The target is a GIY-YIG domain-containing protein.

Target sequence: MPTTPYMVYFLADLRTGPYVIGVGGLRADVMREVKETTRRICAADDSYLPAFCLVWFERMPTHSGARARAAQIRRWPHRWQRRLIESVNPDWWERSQMETGFPREFWQAVPETLPPPKR

Starting minibinder: GLEEIIYEILYSLALKKVGGDKRKARKLARKIARDVYRDVKRAEKGRFDRLVLKAIIKEVLKKYKVKASFDSFIRHVSLLFAEIKALRAQ

Computed backbone of the complex, before any changes:
């Protein structure tokens, strides 16, 4: 079973728009956070479809490690954050659906840790 | 072509919107497919990624007041994006 239960993750609506960077545990927790975050951001229009999608994550063995990594990434320029996402997810696939029956060729492997992208 | 694929993929959302009425669902799904196809053709002139397709489908479904759960919406967007990529790879 996994030894890395925590995640640093990105939620995005637009490639060029602000990203939401969070820390979560099991996949179910991340999905709940994505839906709650989307509802908060789109509060004026609950009848319409959610905007933010899970586009990237990195697994971490400890909660404090995940928090430290998230803090590090939040300090990066937006273009570094975008390049990090695109290094493993250039087509911006939604990653929360990997276990729900989408064809396997549409998912990309998520490395445990990535270095910062070049400037 | 692509408009037909869009119709087929999004038909189930239209069917749910009209409460299972197949005649109404076909009419609605054709309108949705026409609008999505038009917007995809326009968007493909620039950078086209899955988030662009998501935004297109979201706005068209909003126009026709079609609802879907988060999981259902994302599945349909991802499936259609995969079909578009397959067609454009040829």
């Amino acid at each position: 079973m996994p030894t890395t239960p925590y995640m640093v993750y990105f939620l995005a609506d637009l490639r060029t728009g602000p990203y939401v960077i969070g820390v979560g545990g099991l996949r179910a927790d991340v999905m709940r956070e994505v839906k709650e975050t989307t509802r908060r951001i789109c509060a004026a229009d609950d009848s319409y479809l959610p905007a933010f999608c899970l586009v990237w994550f990195e697994r971490m063995p400890t909660h404090s490690g995940a928090r430290a990594r998230a803090a590090q990434i939040r300090r990066w320029p937006h273009r570094w954050q975008r390049r990090l996402i695109e290094s493993v997810n250039p087509d911006w696939w939604e990653r929360s659906q990997m276990e729900t029956g989408f064809p396997r060729e549409f998912w990309q492997a998520v490395p445990e840790t990535l270095p910062p992208p070049k400037r | 072509g692509l408009e037909e694929i869009i119709y087929e993929i999004l038909y189930s959302l239209a069917l749910k919107k009209v409460g299972g009425d197949k005649r109404k669902a076909r009419k609605l799904a054709r309108k949705i497919a026409r609008d999505v196809y038009r917007d995809v053709k326009r968007a493909e002139k620039g950078r086209f990624d899955r988030l662009v397709l998501k935004a297109i489908i979201k706005e068209v479904l909003k126009k026709y007041k079609v609802k879907a759960s988060f999981d259902s919406f994302i599945r349909h967007v991802s499936l259609l994006f995969a079909e578009i990529k397959a067609l454009r790879a040829q």

Every structure and outcome here is a computed view of the interface, not a laboratory measurement.

## Mutant 1

Binder F70, in helix 4, rests on target V34, K35 and P50. Is F70H expected to enhance or reduce affinity?

It is expected to enhance it, and this mutant becomes the template for further mutations. H70 touches target C42 and P50, while binder K65 and V66 gain backbone hydrogen bonds to target Y48. The smaller ring may let that loop settle closer.

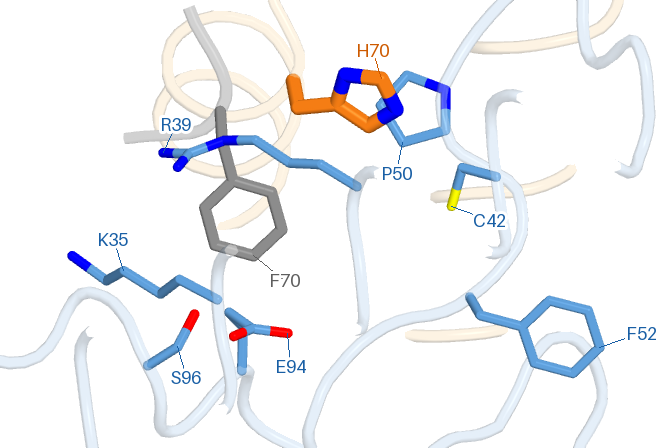
F70H, with the old side chain gray, the new one orange, and target residues including K35, C42 and P50 blue. Here and below, any dashes link polar atoms that lie close in one sampled model; the discussion ignores those that don't recur across predictions.

## Mutant 2

Binder I74, in helix 4, meets target C53 and E94. Keep or toss I74F?

Toss; predicted binding worsens. F74 adds target P50 and Q97, but hydrogen bonds to target W92 and Y48 disappear elsewhere, suggesting that fitting this ring costs more than it returns.

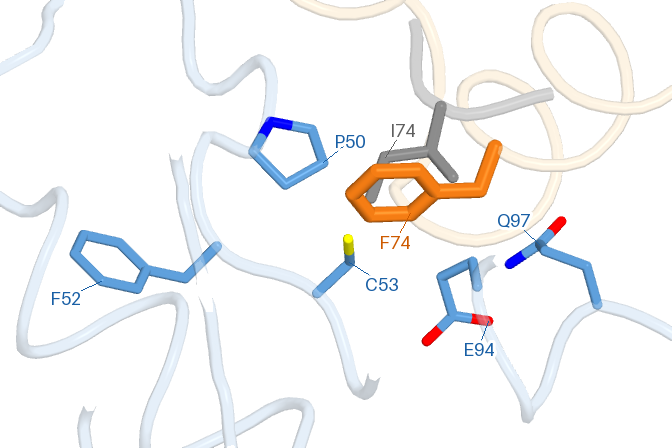
I74F beside target P50, C53, E94 and Q97.

## Mutant 3

Binder L61, in helix 3, lies against target L49. Would L61R improve on the template?

No, it is a large predicted setback, with no reliable bound arrangement. Charged arginine is probably a poor partner for the target's leucine.

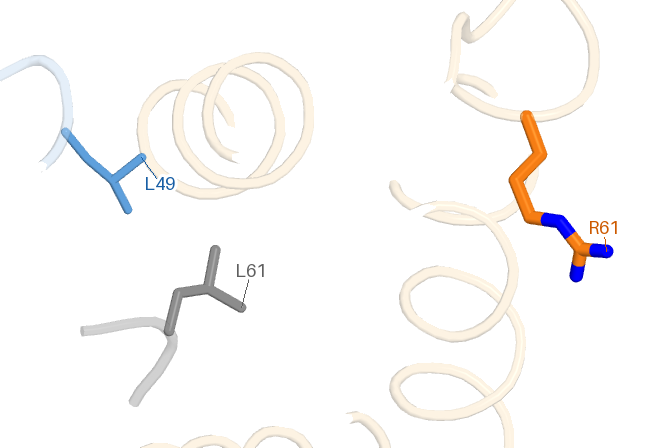
L61R overlaid on the template's pose, near target L49.

## Mutant 4

What's the verdict on F81H, which changes a helix 4 ring that touches target D91 and W93?

Very unfavorable, with much weaker predicted binding. The binder cannot be placed confidently, perhaps because target W93 needs a larger, less polar neighbor.

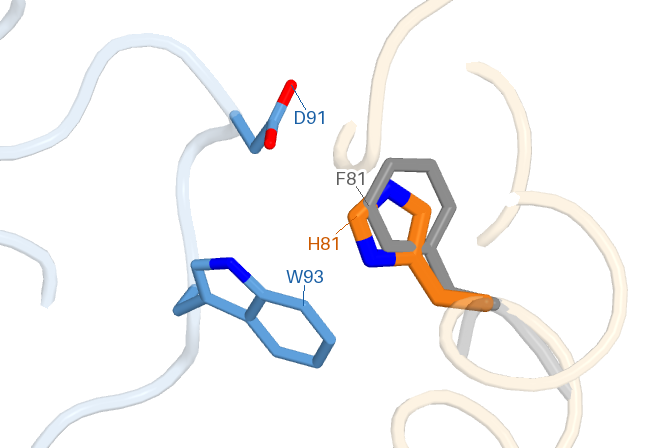
F81H overlaid on the template's pose, by target D91 and W93.

## Mutant 5

Binder loop residue D49 touches target D91 and W92, while R75 in helix 4 grazes target Q97. Would D49R with R75T make the complex more or less stable?

Far less stable, by prediction. No dependable pose emerges, and the two mutations' effects cannot be separated.

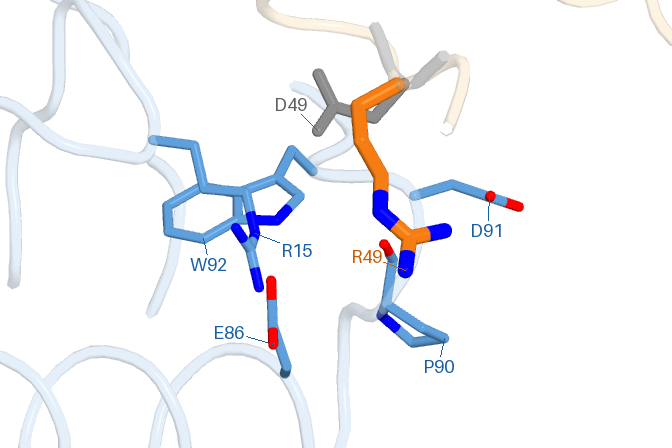
D49R overlaid on the template's pose, near target R15, D91 and W92.

## Mutant 6

Is D49I, replacing that same aspartate beside target D91 and W92, expected to raise or lower affinity?

It is expected to lower it sharply. I49 keeps only W92, the binder shifts, and its R47 stops packing against target R15. Aspartate's charge or shape may help position this loop.

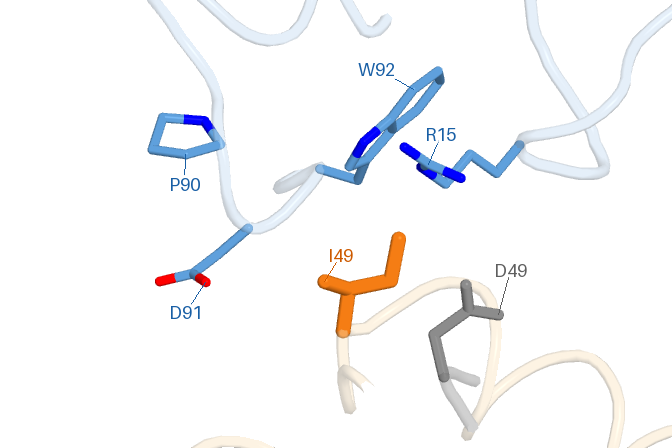
D49I among target R15, P90, D91 and W92.

## Mutant 7

Binder loop residue K67 leans on target Y48. Keep or toss K67M?

Either; predicted binding is about the same, so the template stays. M67 still meets Y48, suggesting that the charge is dispensable. Binder D71 loses a salt bridge to target R39 at little apparent cost.

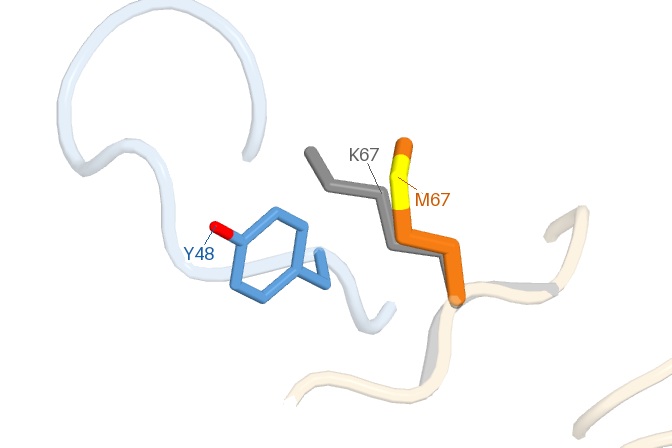
K67M beside target Y48, with the template overlaid on the new pose.

## Mutant 8

In binder helix 4, F73 covers target L49 and P50, and F81 meets target D91 and W93. Would F73R with F81S be an improvement?

No, the prediction is a major setback, without a convincing complex. Removing two hydrophobic rings plausibly undermines both patches, though neither mutation is isolated.

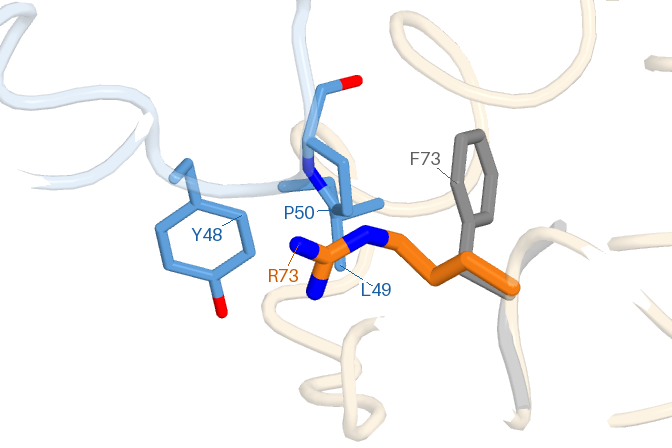
F73R overlaid on the template's pose, by target Y48, L49 and P50.

## Mutant 9

Binder loop residue K65 hydrogen-bonds through its backbone to target Y48, and S78 in helix 4 brushes target W93 and E94. What's the verdict on K65M with S78I?

Unfavorable: modelled binding is far weaker, and the binder's placement is uncertain. Branched isoleucine might crowd the interface, but either mutation could be responsible.

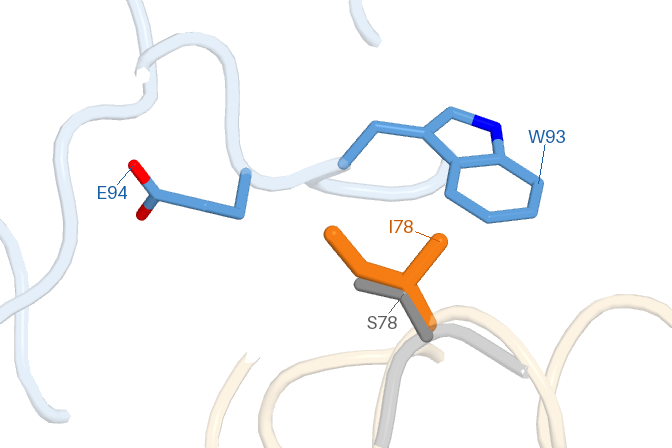
S78I overlaid on the template's pose, near target W93 and E94.

## Mutant 10

Binder K54, in helix 3, forms a salt bridge with target D13, hydrogen-bonds to the D13 and A51 backbones and touches C53. Binder K85, in helix 4, pairs with target D91. Would K54F with K85R stabilize or destabilize the complex?

The pair is predicted to destabilize it greatly, leaving no trustworthy pose. Phenylalanine cannot replace lysine's polar bonds, a plausible cause, although K85R may contribute.

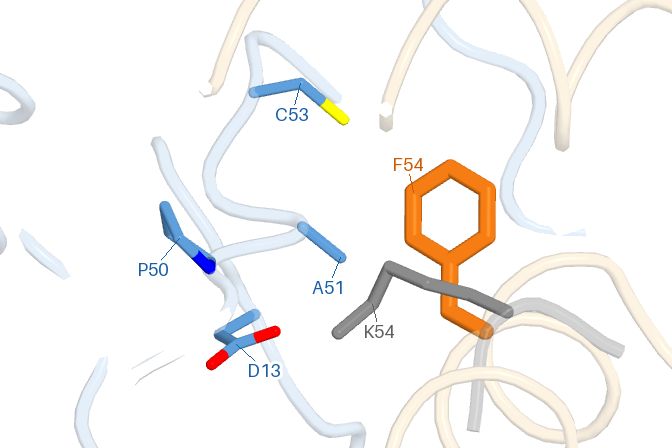
K54F among target D13, A51 and C53.

## Mutant 11

Is K67V, at the binder's loop contact with target Y48, expected to enhance or reduce affinity?

Neither is expected, and the template stands. V67 only skims Y48, and the backbone bonds from binder K65 and V66 vanish, so this loop's grip seems to matter little.

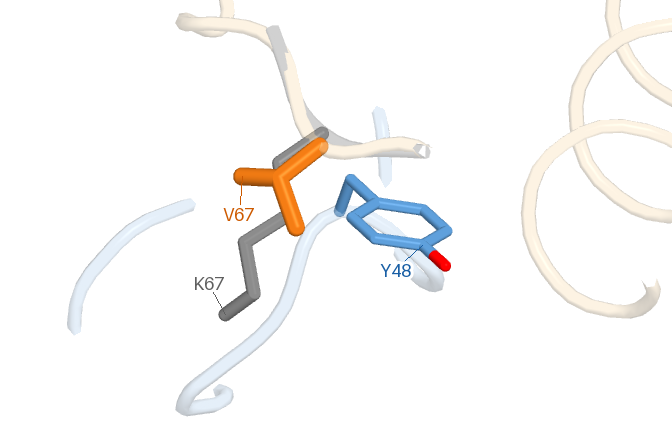
K67V near target Y48, with the template overlaid on the new pose.

## Mutant 12

In binder helix 4, F73 sits on target L49 and P50, while A82 hardly reaches target W93. Keep or toss F73R with A82L?

Toss; computed binding is much worse, with no well-defined docking. Both mutants containing F73R fare badly, hinting that the ring matters, but each carries a second mutation.

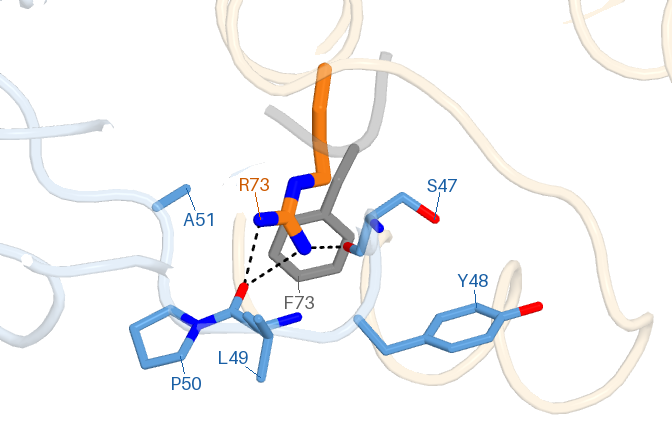
F73R beside target Y48, L49 and P50.

## Mutant 13

Binder K58, in helix 3, touches target L49, and I74, in helix 4, touches target C53 and E94. Would K58R with I74Y improve on the template?

Yes, it is a large predicted improvement and becomes the template. In a shifted pose, R58 forms a salt bridge with target D45, bonds to the L49 backbone and reaches A51. Y74 adds target P50 and a hydrogen bond to the F52 backbone. Its hydroxyl may supply what phenylalanine lacked, but the credit belongs to the pair.

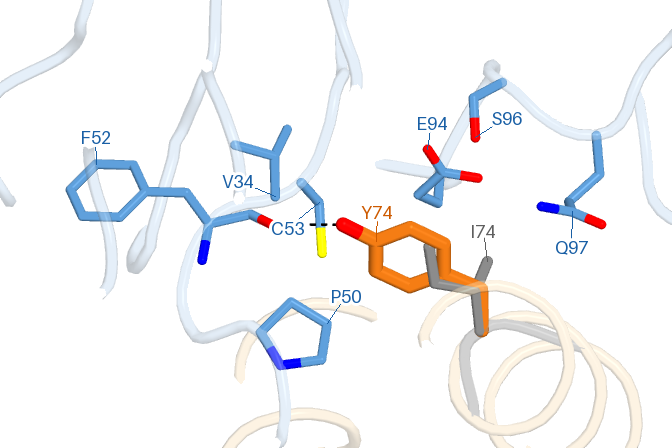
I74Y among target P50, F52, C53 and E94, with the previous template overlaid on the new pose.

## Mutant 14

Binder R50, in helix 3, lies along target W92, W93 and E94 and shares a backbone hydrogen bond with D91. What's the verdict on R50F?

Favorable: predicted binding improves, and the mutation joins the template. F50 keeps those contacts, and binder L51 gains target A12. An uncharged ring probably suits the two tryptophans better.

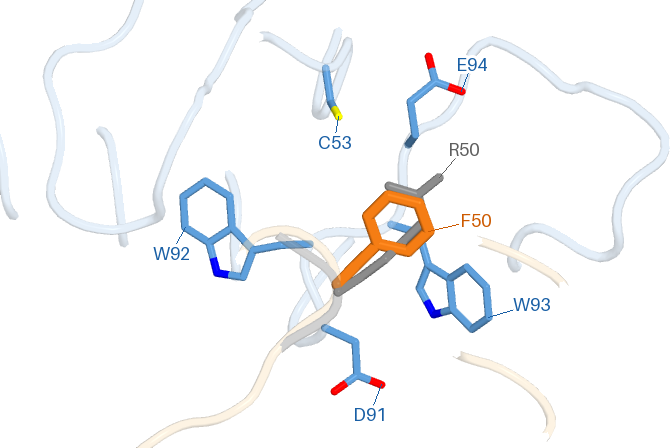
R50F against target D91, W92, W93 and E94.

## Mutant 15

Binder loop residue R47 pairs with target E86 and bonds to the P90 backbone, but sits against like-charged target R15. Would R47E make the complex more or less stable?

About equally stable in the prediction, so the template keeps R47. E47 forms salt bridges with target R15 and R82, apparently trading one set of polar partners for a comparable one.

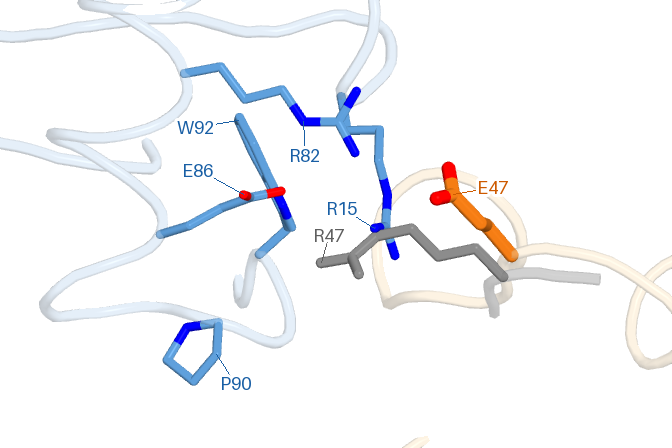
R47E among target R15, R82 and E86.

## Mutant 16

Binder R58, in helix 3, bonds to the backbone of target L49 and P50, while S78, in helix 4, grazes target W93. Is R58W with S78Y expected to raise or lower affinity?

It is expected to lower it greatly. W58 meets target Y48 and P50 without those bonds, and Y78 reaches target W93, M98, F102 and L114. The pose moves, and binder L51 loses target A12 and D13, so the combined bulk may displace helix 3.

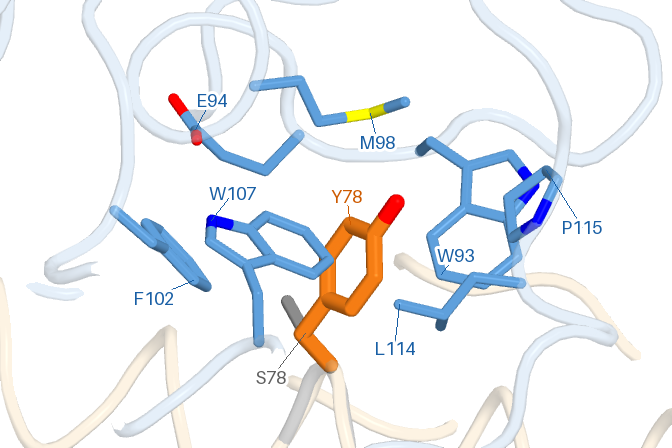
S78Y near target W93, M98, F102 and L114, with the template overlaid on the new pose.

## Mutant 17

Binder L51, in helix 3, nestles among target A12, D13, L14, C53, V55 and W92. Keep or toss L51I?

Toss; predicted binding weakens. I51 keeps most of these neighbors but exchanges V55 for target R15. Branching nearer the backbone probably fits this pocket less well.

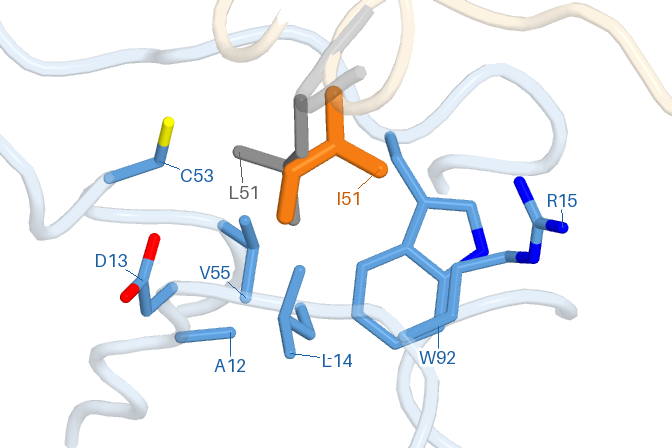
L51I among target A12, L14, R15, V55 and W92.

## What does this target want from a binder?

The best design carries R50F, K58R, F70H and I74Y, and is predicted to bind far better than the starting one.

Final sequence: GLEEIIYEILYSLALKKVGGDKRKARKLARKIARDVYRDVKRAEKGRFDFLVLKAIIREVLKKYKVKASHDSFYRHVSLLFAEIKALRAQ

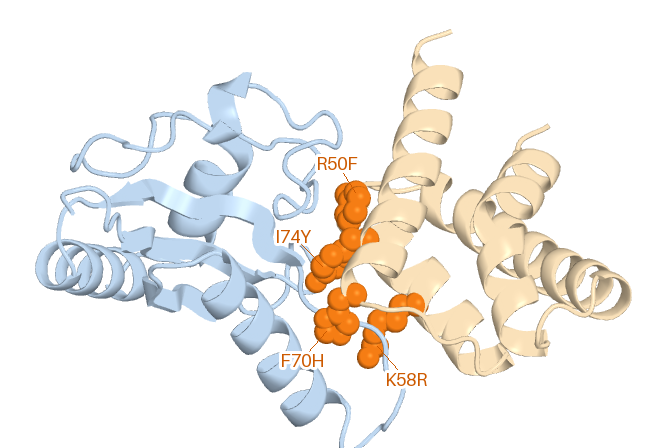
The final complex, with the target pale blue, the binder pale orange and the mutated side chains as orange spheres.

The predictions favor an interface carried by binder helices 3 and 4. Its hydrophobic part places F50 and F81 against the target's W92–W93 patch, leucine in the pocket at binder position 51, and L61 and probably F73 against target L49. At binder position 70, histidine is preferred to phenylalanine. The predictions also favor side chains that hydrogen-bond to the backbone of target L49 to F52, namely binder K54, R58 and Y74, though that evidence comes from paired mutations.

Binder loop positions 47 and 67 tolerate the substitutions tried. The changes to avoid are arginine at 61, histidine at 81, isoleucine at 49 or 51, phenylalanine at 74 and, less certainly, extra bulk at 78.